The target was the small subunit of NAD(P)H-dependent nitrite reductase from Photobacterium. The site lay on loops toward its C-terminal end, and the binder was a nanobody (VHH).

Target sequence: MSQLTIEPELLKSDRRWVKICHKDELVPNLGVTALINQQQVALYYLPNHEQTAYAIDNWDPIAKAYVMSRGIIGDQDGVLCIASPLLKQHFALATGQCIENPMFALRVWDTCWHNDELWINIEH

Starting nanobody sequence: QLQLVESGGGLVQAGGSLRLSCTASGSVLNMGWFRQGPGKEREFVAYIWFSSGNTYYADSVKGRFTISRDNAKNTLYLQMNSLKSEDTAVYYCAAREHKFRPELVWGKGTRVTVSS

The two are predicted to dock like this:
């Protein structure tokens, strides 16, 4: 007979939505860094795209520097991406996947808007 | 826990073809193939985005290898044509399970040996 599992505690996380900022604190098409639960998160507000907000790790795992909020938004074969300011590697914004080197990726958080405020879903 | 199971490796003569398969036990964002030749570091071979279907290849295999997937079977394929001795390696399937976790999950690998 199968054992009753105690909980998602075995997943080692407890996720919740956290209010980050009003949209007026963001600059269209530029990154803004937020410190959230001891993690640097790069926030991008892209008002002319289907998804208008992205939250990605500010840590560039290839360059080993906190620089992704200074990245350049672009398109690689229809994939919305951000180019690292140091090494020019491109990361897909929706998934964090490095296009040139699939060994690397950025963590990406889910976002949503509520009353013109940006929320992200974080692990506790 | 996501598991990846590769199959299809074997011995093949130079100039020949081989098809590798990798079945994932659960949902993934993307999958790809890497390889490690004797005394070498693991290197990228081919990669596919599940959402868009876009594919990417290392320069050393471009034009000879084709990556594809079957969504219904949750299976990734690598068609390897015009094989060369330098393609000899253990081929690993890798996948990203979640965007919250940048780390790749790896299969155990399948050996491909290309003989002259």
């Amino acid at each position: 007979m199968s054992q009753l599992t105690i909980e998602p505690e075995l997943l080692k996380s407890d996720r919740r939505w956290v209010k980050i900022c009003h949209k007026d604190e963001l600059v269209p098409n530029l990154g803004v860094t937020a410190l959230i639960n001891q993690q640097q998160v790069a926030l991008y507000y892209l008002p002319n795209h289907e998804q208008t907000a992205y939250a990605i790790d500010n840590w560039d795992p290839i360059a080993k520097a906190y620089v992704m909020s200074r990245g350049i938004i672009g398109d690689q074969d229809g994939v919305l991406c951000i180019a690292s300011p140091l090494l020019k590697q491109h990361f897909a914004l929706a998934t964090g996947q490095c296009i040139e080197n699939p060994m690397f990726a950025l963590r990406v958080w889910d976002t949503c808007w509520h009353n013109d405020e940006l929320w992200i879903n974080i692990e506790h | 826990q996501l598991q990846l199971v590769e199959s299809g490796g074997g011995l093949v003569q130079a100039g020949g073809s081989l098809r590798l398969s990798c079945t994932a036990s659960g949902s993934v964002l993307n999958m790809g193939w890497f390889r490690q030749g004797p005394g070498k570091e693991r290197e990228f071979v081919a990669y596919i985005w599940f959402s868009s279907g876009n594919t990417y290849y290392a320069d050393s295999v471009k034009g000879r290898f084709t990556i594809s997937r079957d969504n219904a079977k949750n299976t990734l394929y690598l068609q390897m044509n015009s094989l060369k001795s330098e393609d000899t390696a253990v081929y690993y399937c890798a996948a990203r399970e979640h965007k919250f976790r940048p780390e790749l999950v790896w299969g155990k690998g399948t050996r491909v040996t290309v003989s002259s």

All structures and binding outcomes described here were predicted by computer, not measured. Residues are numbered sequentially along each chain, without an antibody numbering scheme, and belong to the nanobody unless marked as the target's. Each trial was built on, and compared with, the best design so far, called the baseline.

## Trial 1: Tyr47 and Phe100

Tyr47 to His was paired with Phe100 to Val. Tyr47 had hydrogen-bonded to target Gln97 and touched target Pro102, while Phe100 had contacted target Arg15, Arg107 and Trp109. The pair came out far behind in the prediction. The nanobody could not be placed reliably, and neither mutation could be blamed alone.

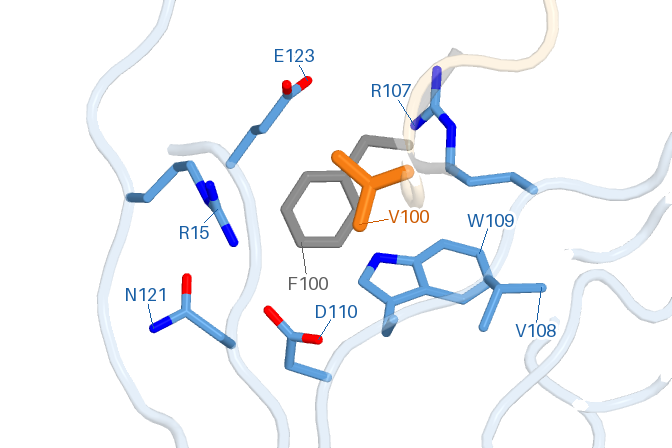
Phe100 to Val, overlaid on the earlier pose, with the old side chain gray, the new one orange and target residues including Arg15, Arg107 and Trp109 blue. Here and below, any dashes link polar atoms that lie close in one sampled model; the text follows the consensus of the predictions, so the two can differ.

## Trial 2: Trp49

Trp49 to Phe shrank an aromatic side chain that lay against target Ala92, Thr95 and Gln97. Predicted binding was improved, and this became the baseline. Phe49 kept only target Gln97, and Phe100 lost target Arg15, so the contacts did not explain the gain.

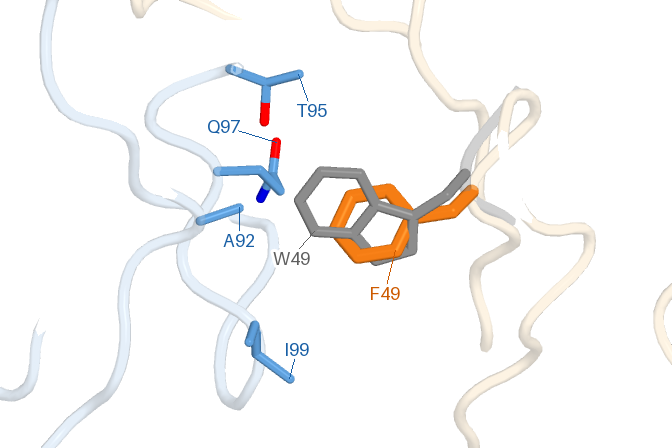
Trp49 to Phe, with target Ala92, Thr95 and Gln97.

## Trial 3: Lys99

Lys99 to Tyr replaced a residue that touched target Thr95, shared a backbone hydrogen bond with target Val108 and formed a salt bridge with target Asp110. The mutation was predicted to be severely damaging. No dependable pose emerged, but losing the charge pair was a plausible cause.

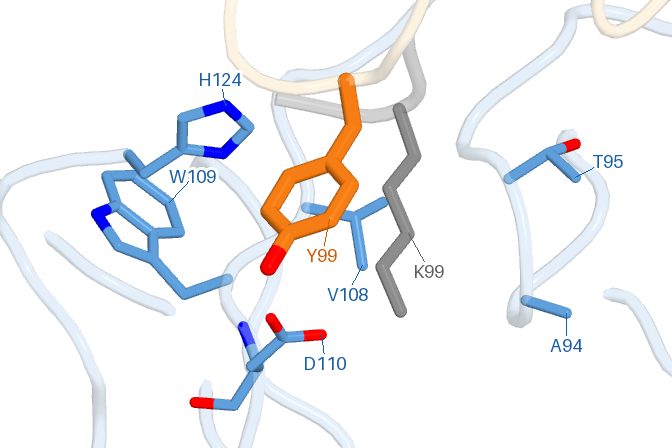
Lys99 to Tyr, overlaid on the earlier pose, with target Thr95, Val108 and Asp110.

## Trial 4: Ser51 and Tyr56

Ser51 to Glu accompanied Tyr56 to Ile. Ser51 had no consistent target contact, and Tyr56 had rested on target Ile99. The modelled interface improved, and both mutations entered the baseline. Glu51 found no partner, Ile56 met target Pro102, and Arg96 gained hydrogen bonds to the target backbone at Thr95 and Leu106. The nanobody may have seated better, though neither mutation was tested separately.

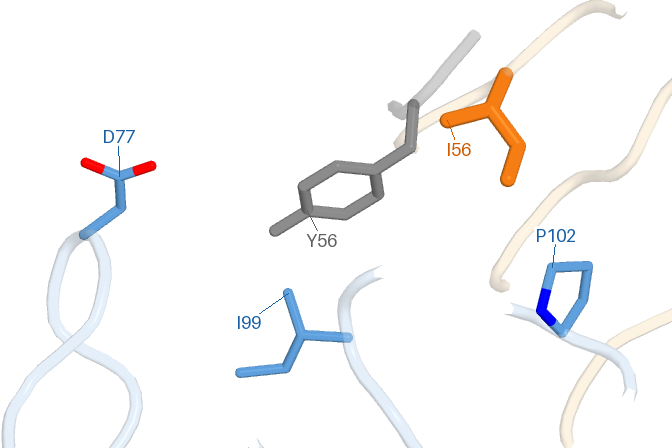
Tyr56 to Ile, with target Asp77, Ile99 and Pro102.

## Trial 5: Leu104

Leu104 to Arg put a charge where leucine had touched target Met103. Predicted binding was essentially unchanged, and leucine stayed. Arg104 kept that contact and hydrogen-bonded to the target backbone at Pro102 and Met103, while Trp106 lost target Met103. Gains and losses may have cancelled.

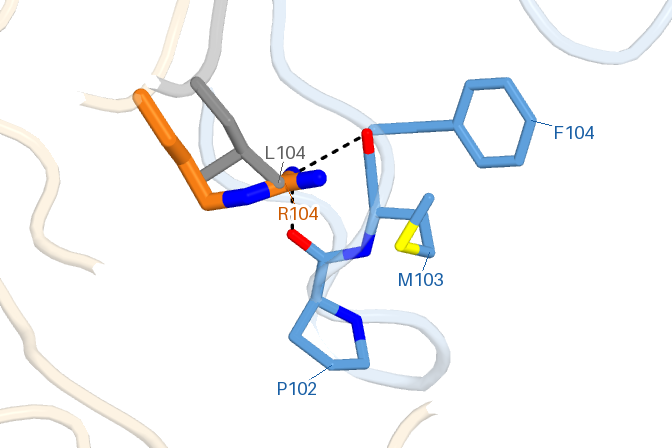
Leu104 to Arg, with target Pro102, Met103 and Phe104.

## Trial 6: Phe100

Phe100 to Ala removed the ring from a residue that touched target Asp110 and His124 and made a backbone hydrogen bond to target Arg107. It was predicted to be tolerated, without benefit, so the baseline stood. Ala100 retained only target His124, which His98 now also touched. The ring apparently contributed little.

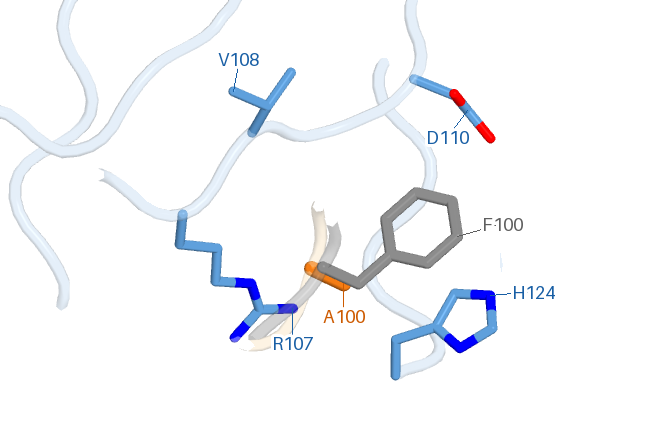
Phe100 to Ala, with target Arg107, Asp110 and His124.

## Trial 7: His98

His98 to Ser shortened a residue with no lasting target contact in the baseline. The variant came out ahead in the prediction and was carried forward. Ser98 had no lasting contact either, leaving the gain unexplained, although an effect on loop shape was possible.

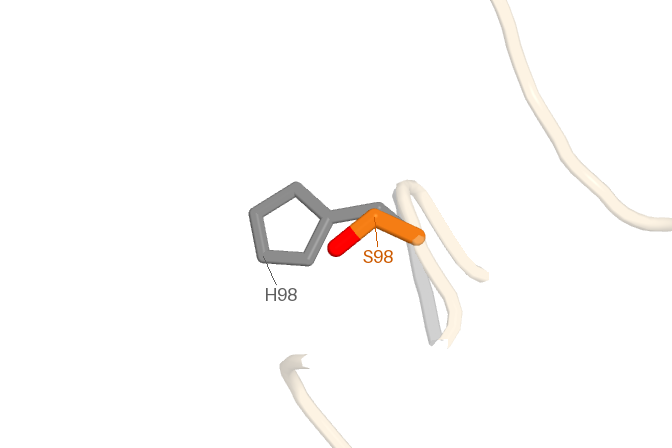
His98 to Ser, with no target residue near enough to draw.

## Trial 8: Lys99

Lys99 to Ile placed a branched hydrophobic side chain where lysine had touched target Thr95 and Val108 and paired with target Asp110. Predicted binding was sharply reduced. Ile99 preserved the packing and the backbone hydrogen bond but lacked the salt bridge, which pointed to the charge as the important feature.

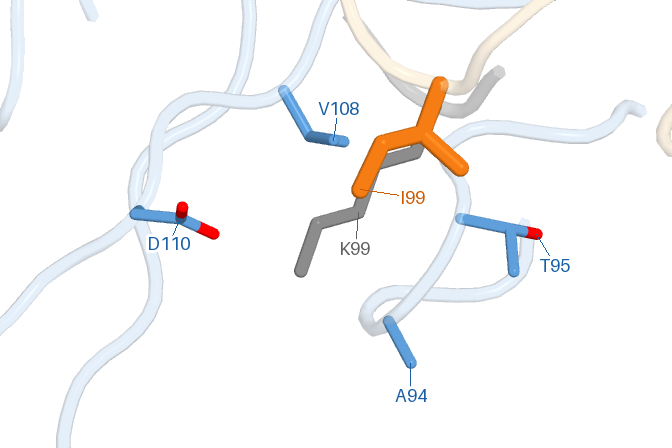
Lys99 to Ile, with target Thr95, Val108 and Asp110.

## Trial 9: Leu104

Leu104 to Phe enlarged the side chain lying on target Met103. The modelled interface deteriorated. Phe104 reached target Pro102 as well, Leu29 met target Thr95, Phe49 traded target Pro102 for target Ile99, and Trp106 lost target Met103. The rigid ring may have unsettled its neighbours more than flexible arginine had.

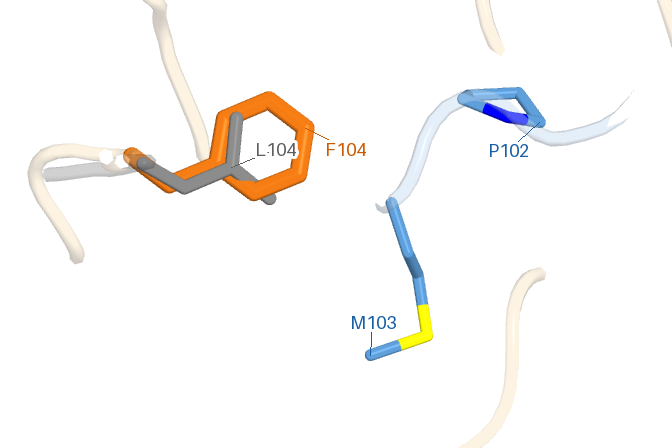
Leu104 to Phe, with target Pro102 and Met103.

## Trial 10: Asn30 and Asn54

Asn30 to Asp and Asn54 to Glu added two negative charges. Asn30 had hydrogen-bonded to target Gln97, whereas Asn54 had no regular partner. Together they were predicted to be highly damaging. Asp30 kept its bond and Glu54 stayed unengaged, but Arg96 lost its bond to target Gln97 and Phe49 left target Pro102. Added charge may have disturbed this polar network, though each mutation's share was unknown.

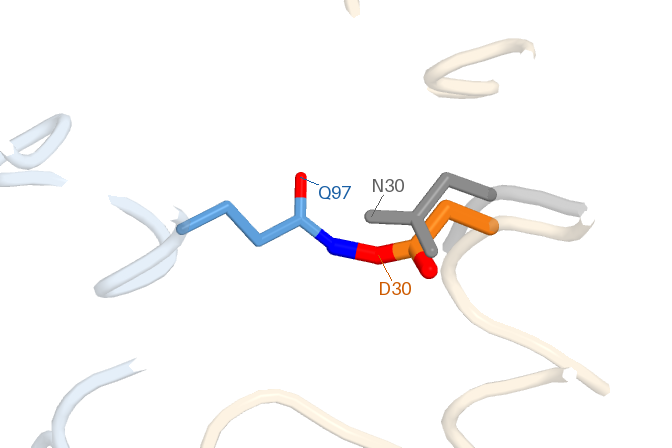
Asn30 to Asp, with target Gln97.

## Trial 11: Lys99

Lys99 to Pro constrained the backbone where lysine had engaged target Thr95, Val108 and Asp110. This variant came out behind in the prediction. Pro99 still touched target Thr95 and kept a backbone bond with target Val108, but lost packing there along with the salt bridge. Missing charge again seemed responsible, although the contacts did not show why proline cost less than isoleucine.

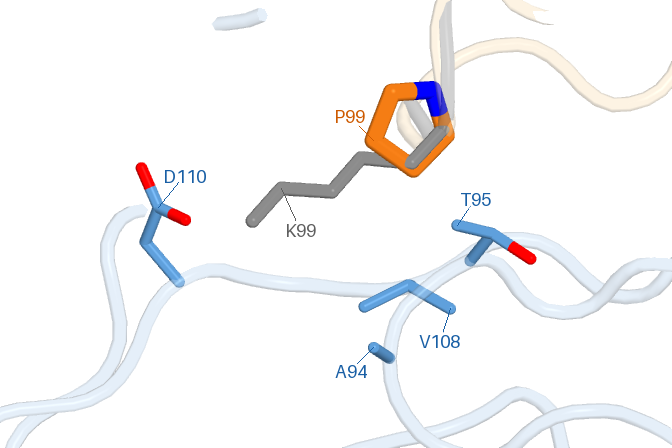
Lys99 to Pro, with target Thr95, Val108 and Asp110.

## Trial 12: Tyr47

Tyr47 to Arg exchanged a ring resting on target Pro102 for a long, charged side chain. The modelled interface deteriorated greatly. Arg47 touched target Gln97 and Pro102 and hydrogen-bonded to the backbone of target Cys98, yet Phe49 and Ile56 both lost target Pro102. Aromatic rings pack well against proline, and tyrosine probably supported this nonpolar cluster.

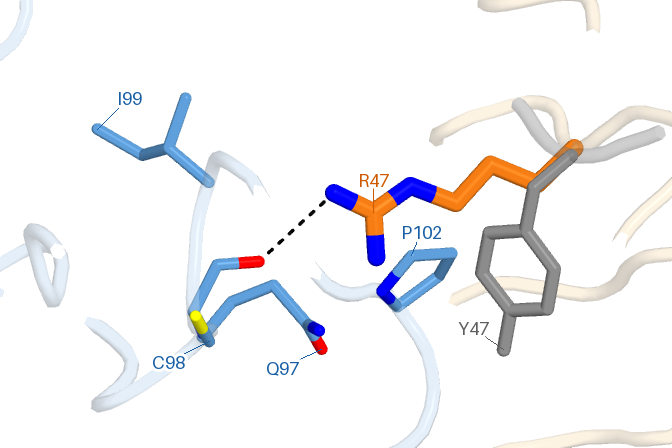
Tyr47 to Arg, with target Gln97, Cys98 and Pro102.

## Trial 13: Phe49

Phe49 to Val trimmed a side chain that by then spanned target Gln97 and Pro102. Predicted binding was reduced. Val49 made no persistent contact, and Ile56 also lost target Pro102, suggesting that valine was too short to fill the space.

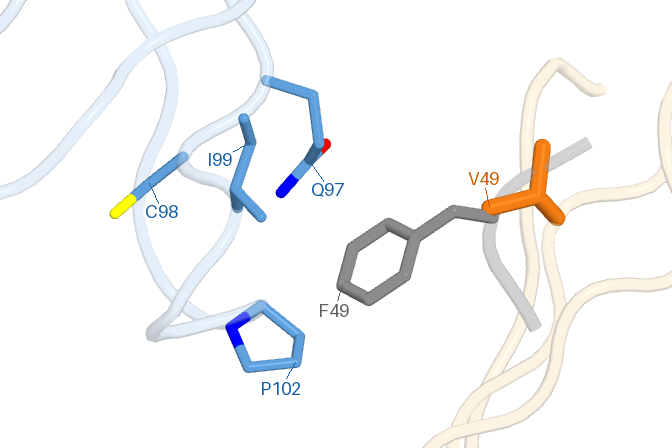
Phe49 to Val, with target Gln97, Ile99 and Pro102.

## Trial 14: Phe100 and Leu104

Phe100 to Trp was combined with Leu104 to Tyr. Phe100 had touched target Asp110 and His124, and Leu104 target Met103. In the prediction, the combination fell behind. Trp100 contacted target Arg107, Trp109 and His124, and Tyr104 added packing and a hydrogen bond at target Pro102. Leu29 and Tyr47 gained contacts, but Asn30 lost target Gln97 and Phe49 lost target Pro102. A ring at 104 may again have displaced Phe49, though Trp100 could also have contributed.

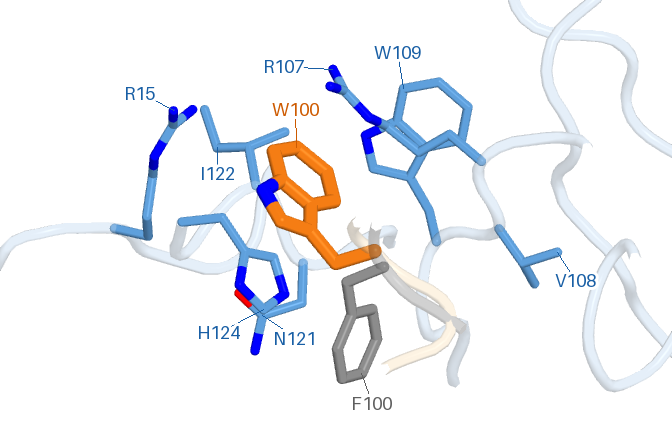
Phe100 to Trp, with target Arg107, Trp109 and His124.

## Trial 15: Asn54 and Phe100

Asn54 to Arg came with Phe100 to Tyr. Asn54 had lacked a stable contact, while Phe100 lay against target Asp110 and His124. The prediction put the pair about level with the baseline, and neither was kept. Arg54 hydrogen-bonded to the backbone of target Ile99, and Tyr100 to target Asp110. Such bonds may merely have replaced bonds to water.

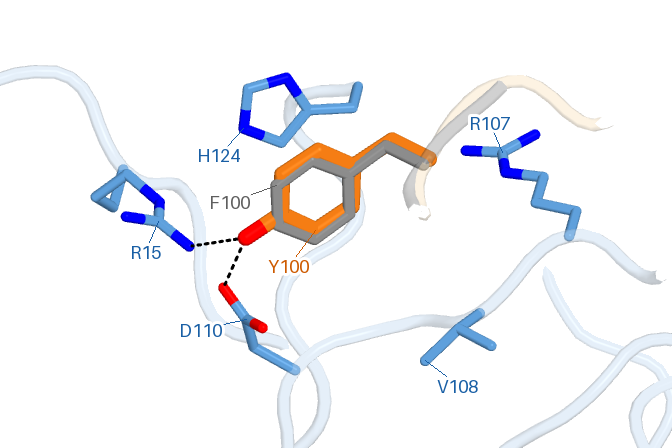
Phe100 to Tyr, with target Arg107, Asp110 and His124.

## Trial 16: Arg96

Arg96 to Phe altered a residue that touched target Ala105 and hydrogen-bonded to target Gln97 and the target backbone at Thr95 and Leu106. Predicted binding was greatly reduced. Phe96 lay against target Gln97, Phe104 and Ala105, but its ring could not supply those hydrogen bonds, the likely reason for the loss.

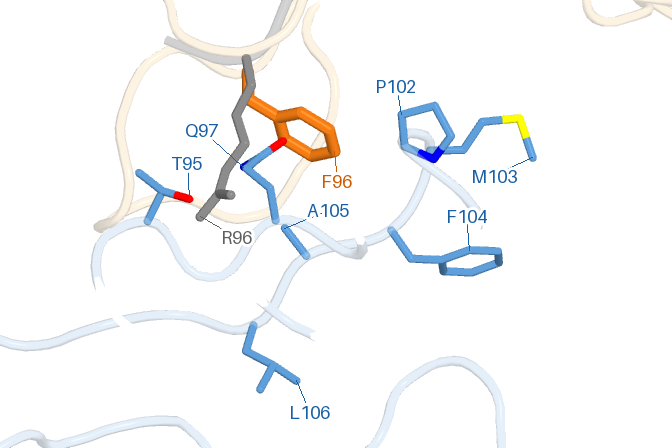
Arg96 to Phe, with target Thr95, Gln97, Ala105 and Leu106.

## Trial 17: Lys99

Lys99 to His substituted a shorter polar residue for the lysine that met target Thr95, Val108 and Asp110. It came out far behind in the prediction. His99 kept the packing and backbone bond and hydrogen-bonded to target Asp110, while the contacts of Phe49 and Phe100 shifted. Histidine is mostly uncharged at neutral pH, and its hydrogen bond apparently could not replace the salt bridge.

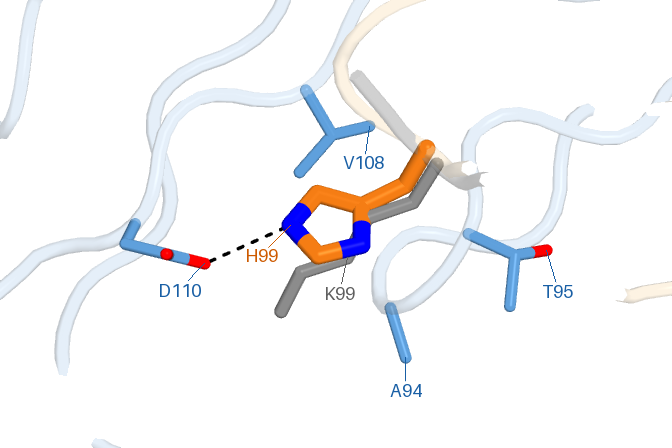
Lys99 to His, with target Thr95, Val108 and Asp110.

## Trial 18: Phe49

Phe49 to Gln swapped the ring on target Gln97 and Pro102 for a flexible amide. This was predicted to be damaging. Gln49 only grazed target Thr95, and Ile56 lost target Pro102. As with valine, the missing ring probably loosened the packing.

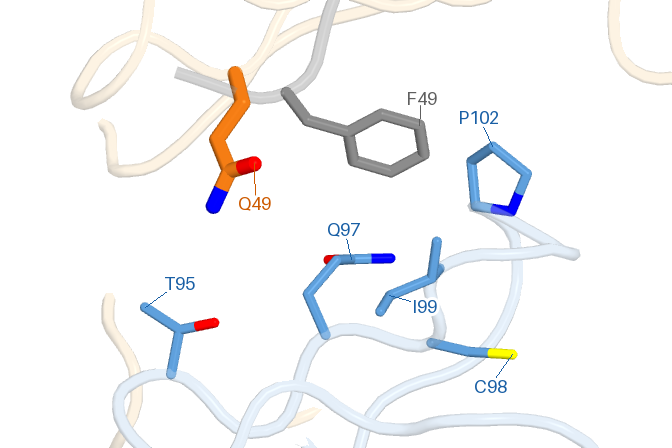
Phe49 to Gln, with target Thr95, Gln97 and Pro102.

## The resulting design

The best design overall was the baseline set in trial 7, carrying Trp49 to Phe, Ser51 to Glu, Tyr56 to Ile and His98 to Ser. It came out far ahead of the start in the prediction, with a confidently modelled interface.

Final sequence: QLQLVESGGGLVQAGGSLRLSCTASGSVLNMGWFRQGPGKEREFVAYIFFESGNTIYADSVKGRFTISRDNAKNTLYLQMNSLKSEDTAVYYCAARESKFRPELVWGKGTRVTVSS

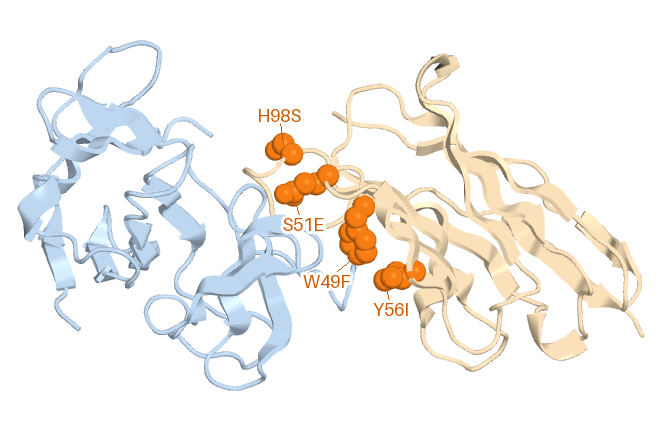
The final complex, with the target pale blue, the nanobody pale orange and side chains that differ from the start as orange spheres.

Against this target, the predictions favored two positively charged anchors: Arg96, bonding to target Gln97 and the nearby backbone, and Lys99, pairing with target Asp110. They also favored nonpolar packing around target Pro102, from aromatic Tyr47 and Phe49 alongside Ile56. Phe44 joined that cluster, and Phe34 and Trp106 covered target Met103, though these three were never varied.

Elsewhere, serine was preferred to histidine at 98, position 100 tolerated alanine, and 104 accepted leucine or arginine. The predictions argued against uncharged replacements for either anchor, arginine at 47, small or polar residues at 49, a ring at 104, and acidic residues at 30 and 54 together. Above all, they favored keeping the anchors and the packing around target Pro102 intact over adding new contacts.